# Shaping an antibody Fv against a DUF2007 protein

Target, a DUF2007 domain-containing protein from Chloroflexota: MSWTYLITAPDQLIAEMWSELLSSYGVRARVRAGDTQSFLGVSAYPCRILVDEDDVDRAQELMKSELGVEFSDEP

Starting Fv, numbered sequentially along each chain: VH: QVQLVQSGAEVKKPGASVKVSCKASGYNFKFHFVHWVRQAPGQGLEWMGWILPLLGKTNYAQKVQGRVTMTADTSTSTAYMDLRSLRSDDTAVYYCARYLFGLSLDVWGQGTTVTVSS VL: DIVMTQTPLSLSVTPGQPASISCKSSQSLLSSVGKNKLYWYLQKPGQPPQLLIYEASNRASGVPDRFSGSGSGTDFTLKISRVEAEDVGIYYCMQDLQDPLTFGQGTKVEIK

Computed backbone of the complex, before any changes:
Amino acid sequence: MSWTYLITAPDQLIAEMWSELLSSYGVRARVRAGDTQSFLGVSAYPCRILVDEDDVDRAQELMKSELGVEFSDEP
Amino acid sequence: QVQLVQSGAEVKKPGASVKVSCKASGYNFKFHFVHWVRQAPGQGLEWMGWILPLLGKTNYAQKVQGRVTMTADTSTSTAYMDLRSLRSDDTAVYYCARYLFGLSLDVWGQGTTVTVSS
Amino acid sequence: DIVMTQTPLSLSVTPGQPASISCKSSQSLLSSVGKNKLYWYLQKPGQPPQLLIYEASNRASGVPDRFSGSGSGTDFTLKISRVEAEDVGIYYCMQDLQDPLTFGQGTKVEIK
């Protein structure tokens, strides 16, 4: 089991919602806060979502079908 | 098909409250923000806030902060907007809208007219 | 708050002729993941707003190809290549880069 980058969410709330959606379909996900400093100094900052490398394709399909999120053809 | 159906028109006096419902169908309600936007007669669109049904988390526009409560019932796929201490300048059509990432507010309810008059 | 400024506020168009609407934001709408968070809506008389263009340049499902969006950063344009009677209404630009979501004042498009 190896944690692999899936997508960057624009803030922590979106990241938490996306990770809960993945978990509801049995895809384990982890949320990592990015090192990006917000221009306005607010709590909204990009967060990375990681999944098991074996689940990347399934996670991308779920994100597309449930949320309309598009991914590139390359991991 | 994705659909949002709102409760009917309301006529209220200043100082009263109104609660507008927004019933969702055709999608997984709890994983999508519901936004509320209002439009005074002859005016543009004004954002009021959102709720994420999954967590019950909200964010309200500063102008209505303290007078508005947004809730969601995931068992009935229904969002609610409760606006208290009504004033004449709250007269508007109130819309709920689904947020879909990338598309933003892609599906809107039909609107609920709230008239506040003495 | 991000201020959205539309021009013109009113537009009277001969059927079959082009129309163009400008939207300017008070700050860049480019997100941390490289998307312009700018949207165009049409509100036909007596109806809720309907999404036309998302992320500055993509047509929403079912939107005719006579509608096109362009621009980036702070300057955006909606074009209608040939205005039809069904295109009458008020057009709004909107940003969802940050809360509060803000709309332009609207552009009323009429047939003359």

All structures and binding outcomes here come from computation rather than measurement.

## The rim: CDR-L1 and CDR-H1

Problem: VL serine 32 grazes target Pro10 and Pro46. Does predicted binding rise after changing it to arginine?

Solution: No, it stays about flat, and the start remains our reference. Arginine reaches target Tyr45 and Pro46, but that packing apparently adds little.

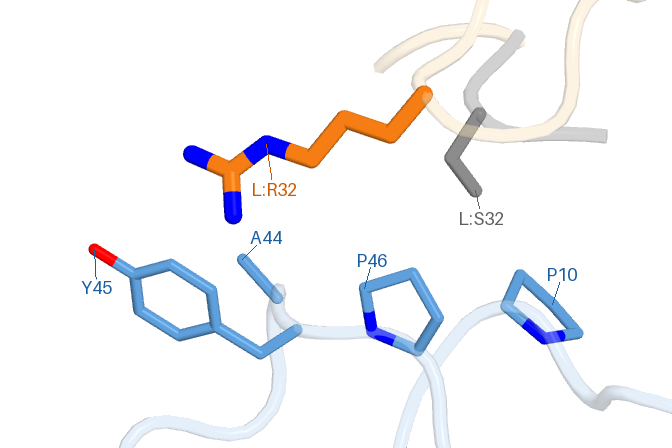
VL serine 32 (gray) to arginine (orange), with target Pro10, Tyr45 and Pro46 (blue). In every panel, a dashed line is a polar contact in that particular model; the text goes by what most predictions agree on, which may be fewer bonds.

Problem: Change VH asparagine 28, which brushes target Tyr25 and Glu66, to lysine. Is this mutant an improvement?

Solution: No, it is a predicted step backward. Its placement is uncertain, and those faint contacts do not explain the loss.

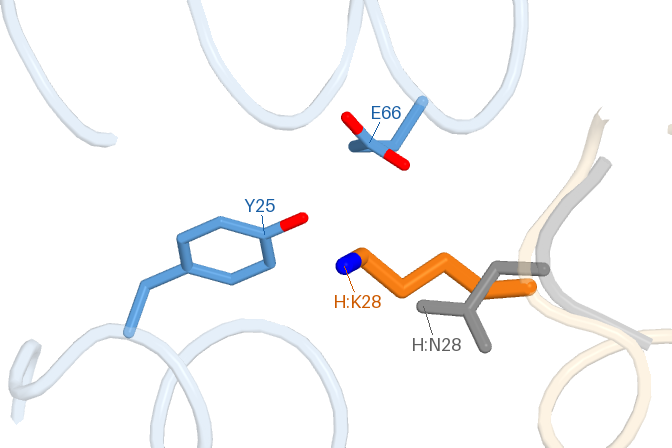
VH asparagine 28 to lysine, with target Tyr25 and Glu66.

Problem: VH histidine 32 hydrogen-bonds to the target's Glu66 backbone and rests against Leu67. If we change it to asparagine, does the binder hold on differently?

Solution: Yes, it is predicted to hold on better and becomes the reference. Asparagine keeps the hydrogen bond without the packing. VH Phe101 trades target Pro10 for Ile14 and Met17, VH Leu100 gains target Gly68, and VH Trp50 loses its packing against target Leu13. The smaller side chain may let CDR-H3 settle against the helix.

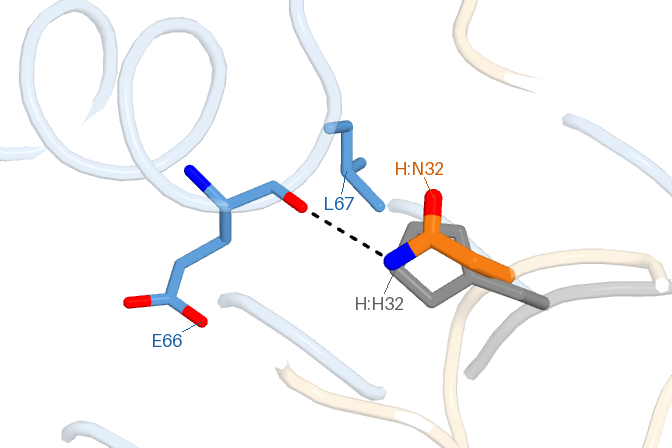
VH histidine 32 to asparagine, with target Glu66 and Leu67.

## The hydrophobic center and its flanks

Problem: VH Phe31 touches target Met17, Glu20 and Leu21, while VH Leu100 touches target Leu67 and Gly68. Does changing both to valine damage binding?

Solution: It does; predicted binding suffers badly. No reliable arrangement emerges. Valine may be too short at either site.

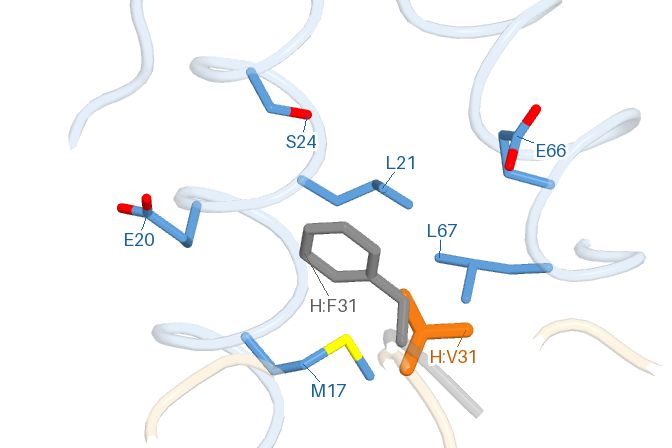
VH phenylalanine 31 to valine, with target Met17, Glu20 and Leu21.

Problem: Change VH phenylalanine 33 to tryptophan and VH phenylalanine 101 to leucine. Both original rings touch target Ile14; the second also meets target Met17, Trp18 and Val69. How does binding look?

Solution: Poor; modelled binding deteriorates sharply, with no dependable pose. Both replacements are hydrophobic, which suggests that shape matters too.

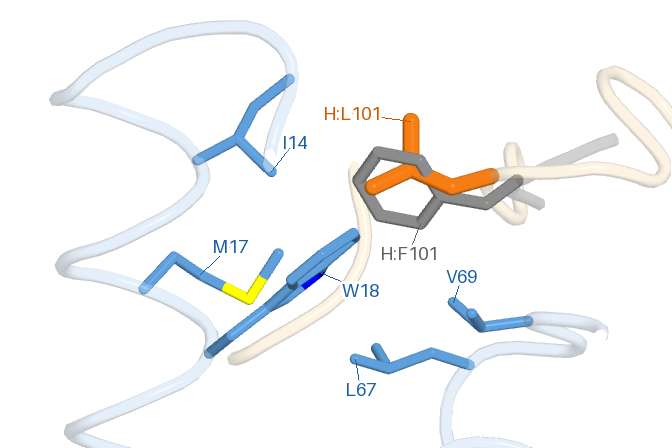
VH phenylalanine 101 to leucine, with target Ile14, Met17, Trp18 and Val69.

Problem: VH Val34 makes no steady target contact, and VH Lys57 leans on target Leu13. Does binding rise after changing valine 34 to threonine and lysine 57 to glutamate?

Solution: Yes, predicted binding rises, and both changes enter the reference. Threonine likewise lacks steady contact, and glutamate still meets Leu13. VH Phe33 gains target Met17, and VH Leu55 gains target Glu16. The benefit may be indirect, and neither change can be credited alone.

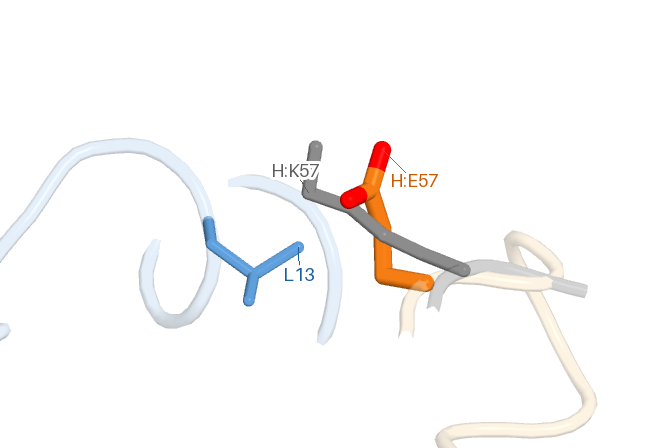
VH lysine 57 to glutamate, with target Leu13.

Problem: VH phenylalanines 33 and 101 share target Ile14 and Met17, with the latter also touching Trp18, Leu67 and Val69. Is changing both to tyrosine an improvement?

Solution: No, it is a large predicted step backward. The complex cannot be placed confidently. Burying a hydroxyl among nonpolar side chains may be costly.

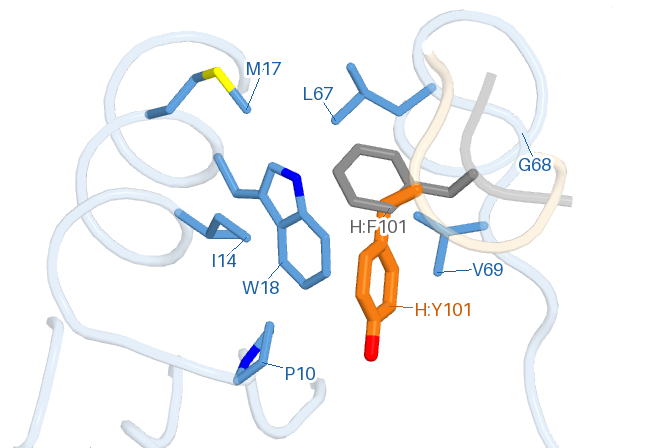
VH phenylalanine 101 to tyrosine, with target Ile14, Met17, Trp18 and Leu67.

Problem: VH phenylalanine 33 covers target Ile14 and Met17, and VH glutamate 57 touches target Leu13. If both change to glutamine, does the hold differ?

Solution: Yes, the mutant loses much of its predicted hold. Its pose is unresolved. Replacing a ring with a polar amide is a plausible cause, though that change is not isolated.

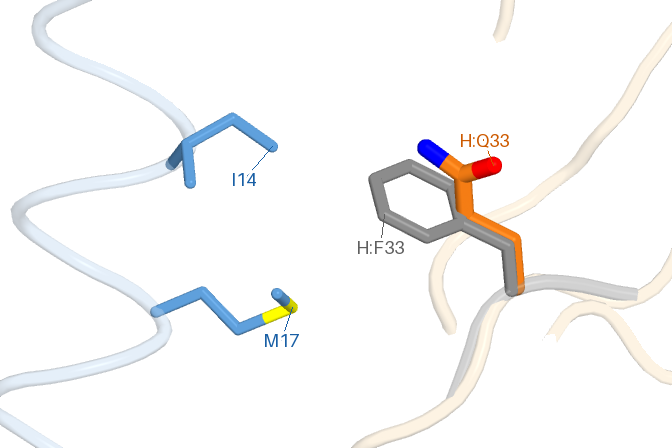
VH phenylalanine 33 to glutamine, laid onto the reference pose beside target Ile14 and Met17.

Problem: VH Asn32 hydrogen-bonds to the backbone of target Glu66, and VH Gly102 pairs backbones with target Gly68. Does changing asparagine 32 to tryptophan and glycine 102 to threonine damage binding?

Solution: It does; computed binding suffers greatly, leaving no trustworthy pose. Added bulk or lost glycine flexibility could disturb this close approach to the target backbone.

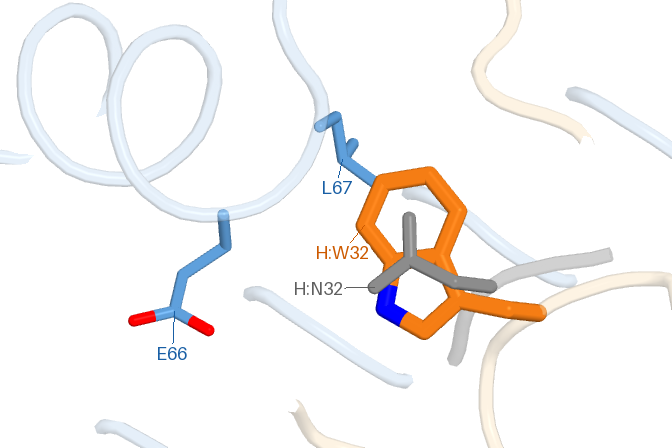
VH asparagine 32 to tryptophan, with target Glu66 and Leu67.

Problem: VH Phe31 lies against target Glu20 and Leu21, and VH Leu52 against target Met17. How does changing phenylalanine 31 to valine and leucine 52 to tryptophan look?

Solution: Poor; predicted binding deteriorates steeply. The geometry is uncertain, but one change might leave a gap while the other crowds the helix.

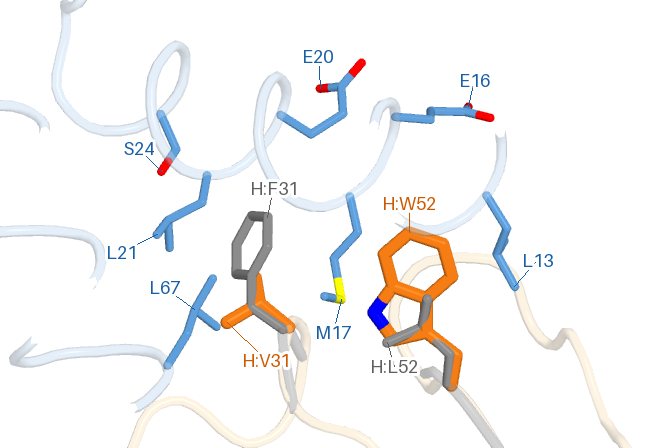
VH phenylalanine 31 to valine and leucine 52 to tryptophan, laid onto the reference pose beside target Met17, Glu20 and Leu21.

Problem: VH Glu57 meets target Leu13, and VH Leu100 meets target Leu67 and Gly68. Does binding rise after changing glutamate 57 to lysine and leucine 100 to threonine?

Solution: No, predicted binding falls a long way, without a convincing pose. Short, polar threonine may cover Leu67 poorly, though the returning lysine could contribute.

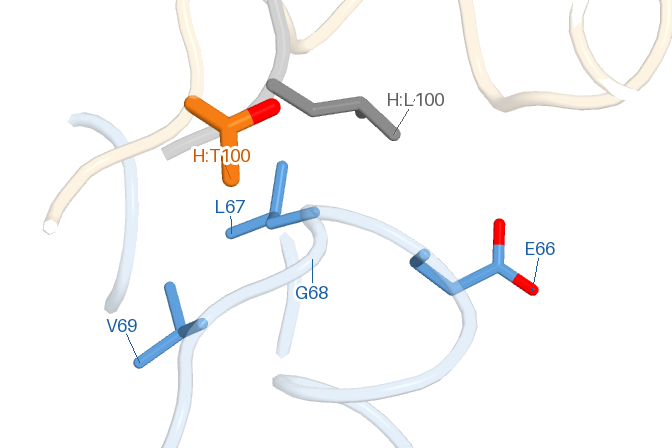
VH leucine 100 to threonine, with target Leu67 and Gly68.

Problem: Change VH phenylalanine 33, on target Ile14 and Met17, to tryptophan, and VH leucine 100, on target Leu67 and Gly68, to tyrosine. Is this an improvement?

Solution: No, it is a major predicted setback. No clear pose emerges; either larger side chain may exceed the available room.

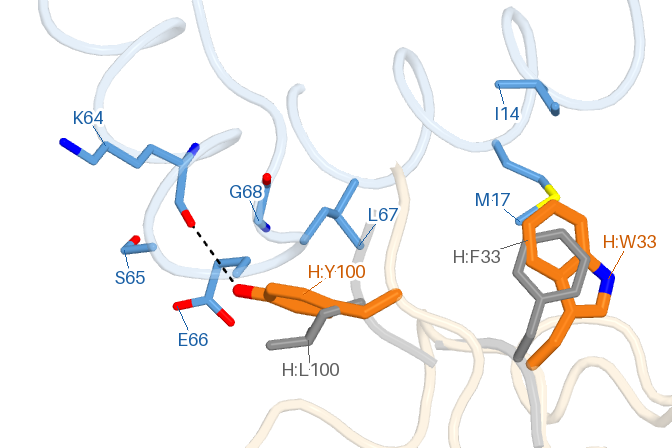
VH phenylalanine 33 to tryptophan and leucine 100 to tyrosine, with target Ile14, Met17, Leu67 and Gly68.

Problem: VH Phe31 covers target Glu20 and Leu21, while VH Gly102 hydrogen-bonds to target Gly68. If we change phenylalanine 31 to threonine and glycine 102 to histidine, does the hold differ?

Solution: Yes, the modelled hold is far weaker. With placement unsure, lost ring packing and a strained CDR-H3 are both possible causes.

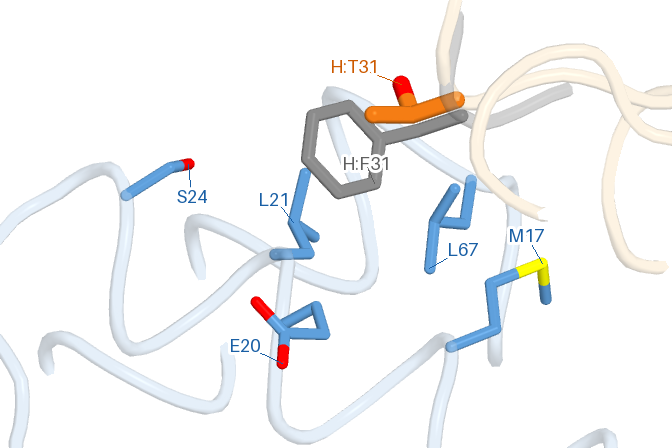
VH phenylalanine 31 to threonine, laid onto the reference pose beside target Glu20 and Leu21.

## CDR-H2 and CDR-H1 along the helices

Problem: VH Leu55 touches target Glu16, and VH Glu57 touches target Leu13. Does changing leucine 55 to phenylalanine and glutamate 57 to glutamine damage binding?

Solution: It doesn't; predicted binding improves, making this the reference. The ring spans target Leu13, Glu16 and Met17, and glutamine keeps Leu13. Broader packing may help, as may shedding negative charge near an acidic helix.

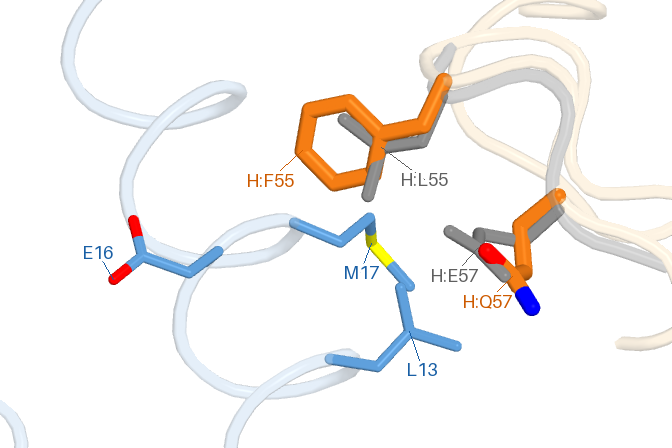
VH leucine 55 to phenylalanine and glutamate 57 to glutamine, with target Leu13, Glu16 and Met17.

Problem: VH Asn32 bonds to the backbone of target Glu66, and VL Val33 has no steady target contact. How does changing asparagine 32 to histidine and valine 33 to aspartate look?

Solution: Poor; predicted binding deteriorates. Histidine exchanges the hydrogen bond for packing against target Leu67, and aspartate gains no steady contact. Among other shifts, VH Phe101 leaves target Ile14 and Met17 for Pro10. This reverses the earlier rearrangement and points to histidine, although aspartate may contribute.

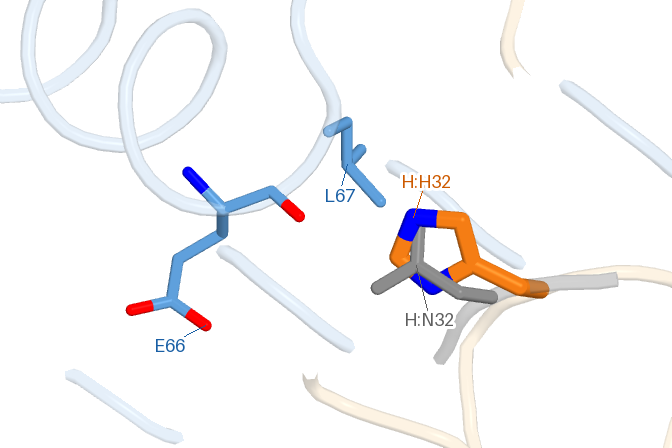
VH asparagine 32 to histidine, with target Glu66 and Leu67.

Problem: Change VH asparagine 32, bonded to the backbone of target Glu66, to tryptophan, and VH glutamine 57, on target Leu13, to tyrosine. Does binding rise?

Solution: No, computed binding falls sharply. Tryptophan keeps the bond and presses against target Glu66 and Leu67, while tyrosine keeps Leu13. However, VH Phe55 and Phe101 lose target Met17, and Phe101 again trades target Ile14 for Pro10. Extra bulk may unseat the central packing.

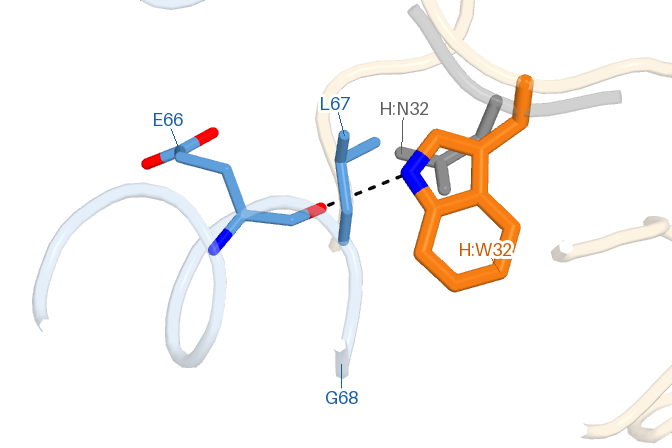
VH asparagine 32 to tryptophan, with target Glu66, Leu67 and Gly68.

Problem: VH Phe31 rests on target Glu20 and Leu21, while VH Trp50 only skims target Leu13. Is changing phenylalanine 31 to glycine and tryptophan 50 to serine an improvement?

Solution: No, it is a long predicted step backward, with no settled pose. Removing both rings probably costs packing and perhaps loop support.

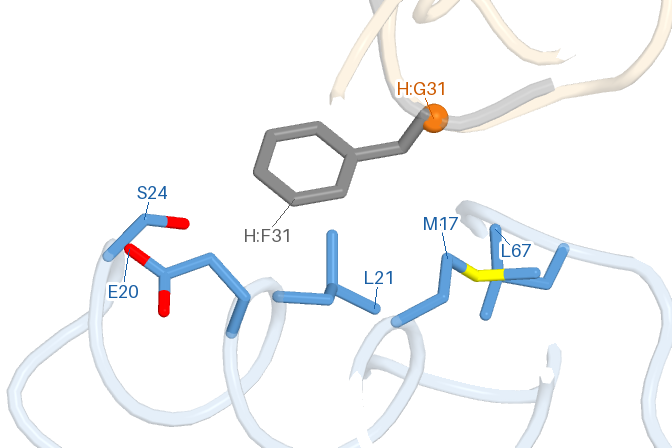
VH phenylalanine 31 to glycine, laid onto the reference pose beside target Glu20 and Leu21.

## The whole interface

The best design, predicted to bind far better than the start, carries four VH changes: histidine 32 to asparagine, valine 34 to threonine, leucine 55 to phenylalanine and lysine 57 to glutamine.

Its sequence: VH: QVQLVQSGAEVKKPGASVKVSCKASGYNFKFNFTHWVRQAPGQGLEWMGWILPLFGQTNYAQKVQGRVTMTADTSTSTAYMDLRSLRSDDTAVYYCARYLFGLSLDVWGQGTTVTVSS VL: DIVMTQTPLSLSVTPGQPASISCKSSQSLLSSVGKNKLYWYLQKPGQPPQLLIYEASNRASGVPDRFSGSGSGTDFTLKISRVEAEDVGIYYCMQDLQDPLTFGQGTKVEIK

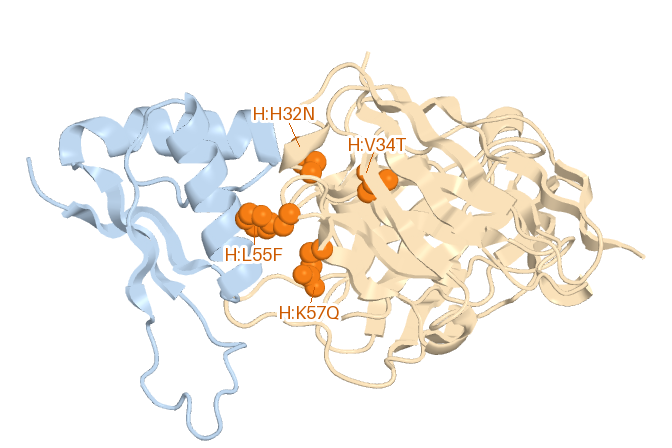
The final complex, with the target pale blue, the binder pale orange and side chains differing from the start as orange spheres.

The predictions favor closely fitted hydrophobic side chains along the target helix from Leu13 to Leu21: phenylalanines at VH 31, 33, 55 and 101, alongside leucines at VH 52 and 54. Target Met17 is the hub. VH Phe101 bridges from there to target Leu67 and Val69, with VH Leu100 also covering Leu67.

They also favor a compact hydrogen-bonding residue at VH 32, facing the backbone of target Glu66, and keeping asparagine at VH 28 and glycine at VH 102. VH 57 accommodates glutamine or glutamate.

On evidence mostly from paired changes, the predictions disfavor shrinking VH Phe31, enlarging VH Asn32 or Gly102, and altering the size or polarity of VH Phe33, Leu100 or Phe101.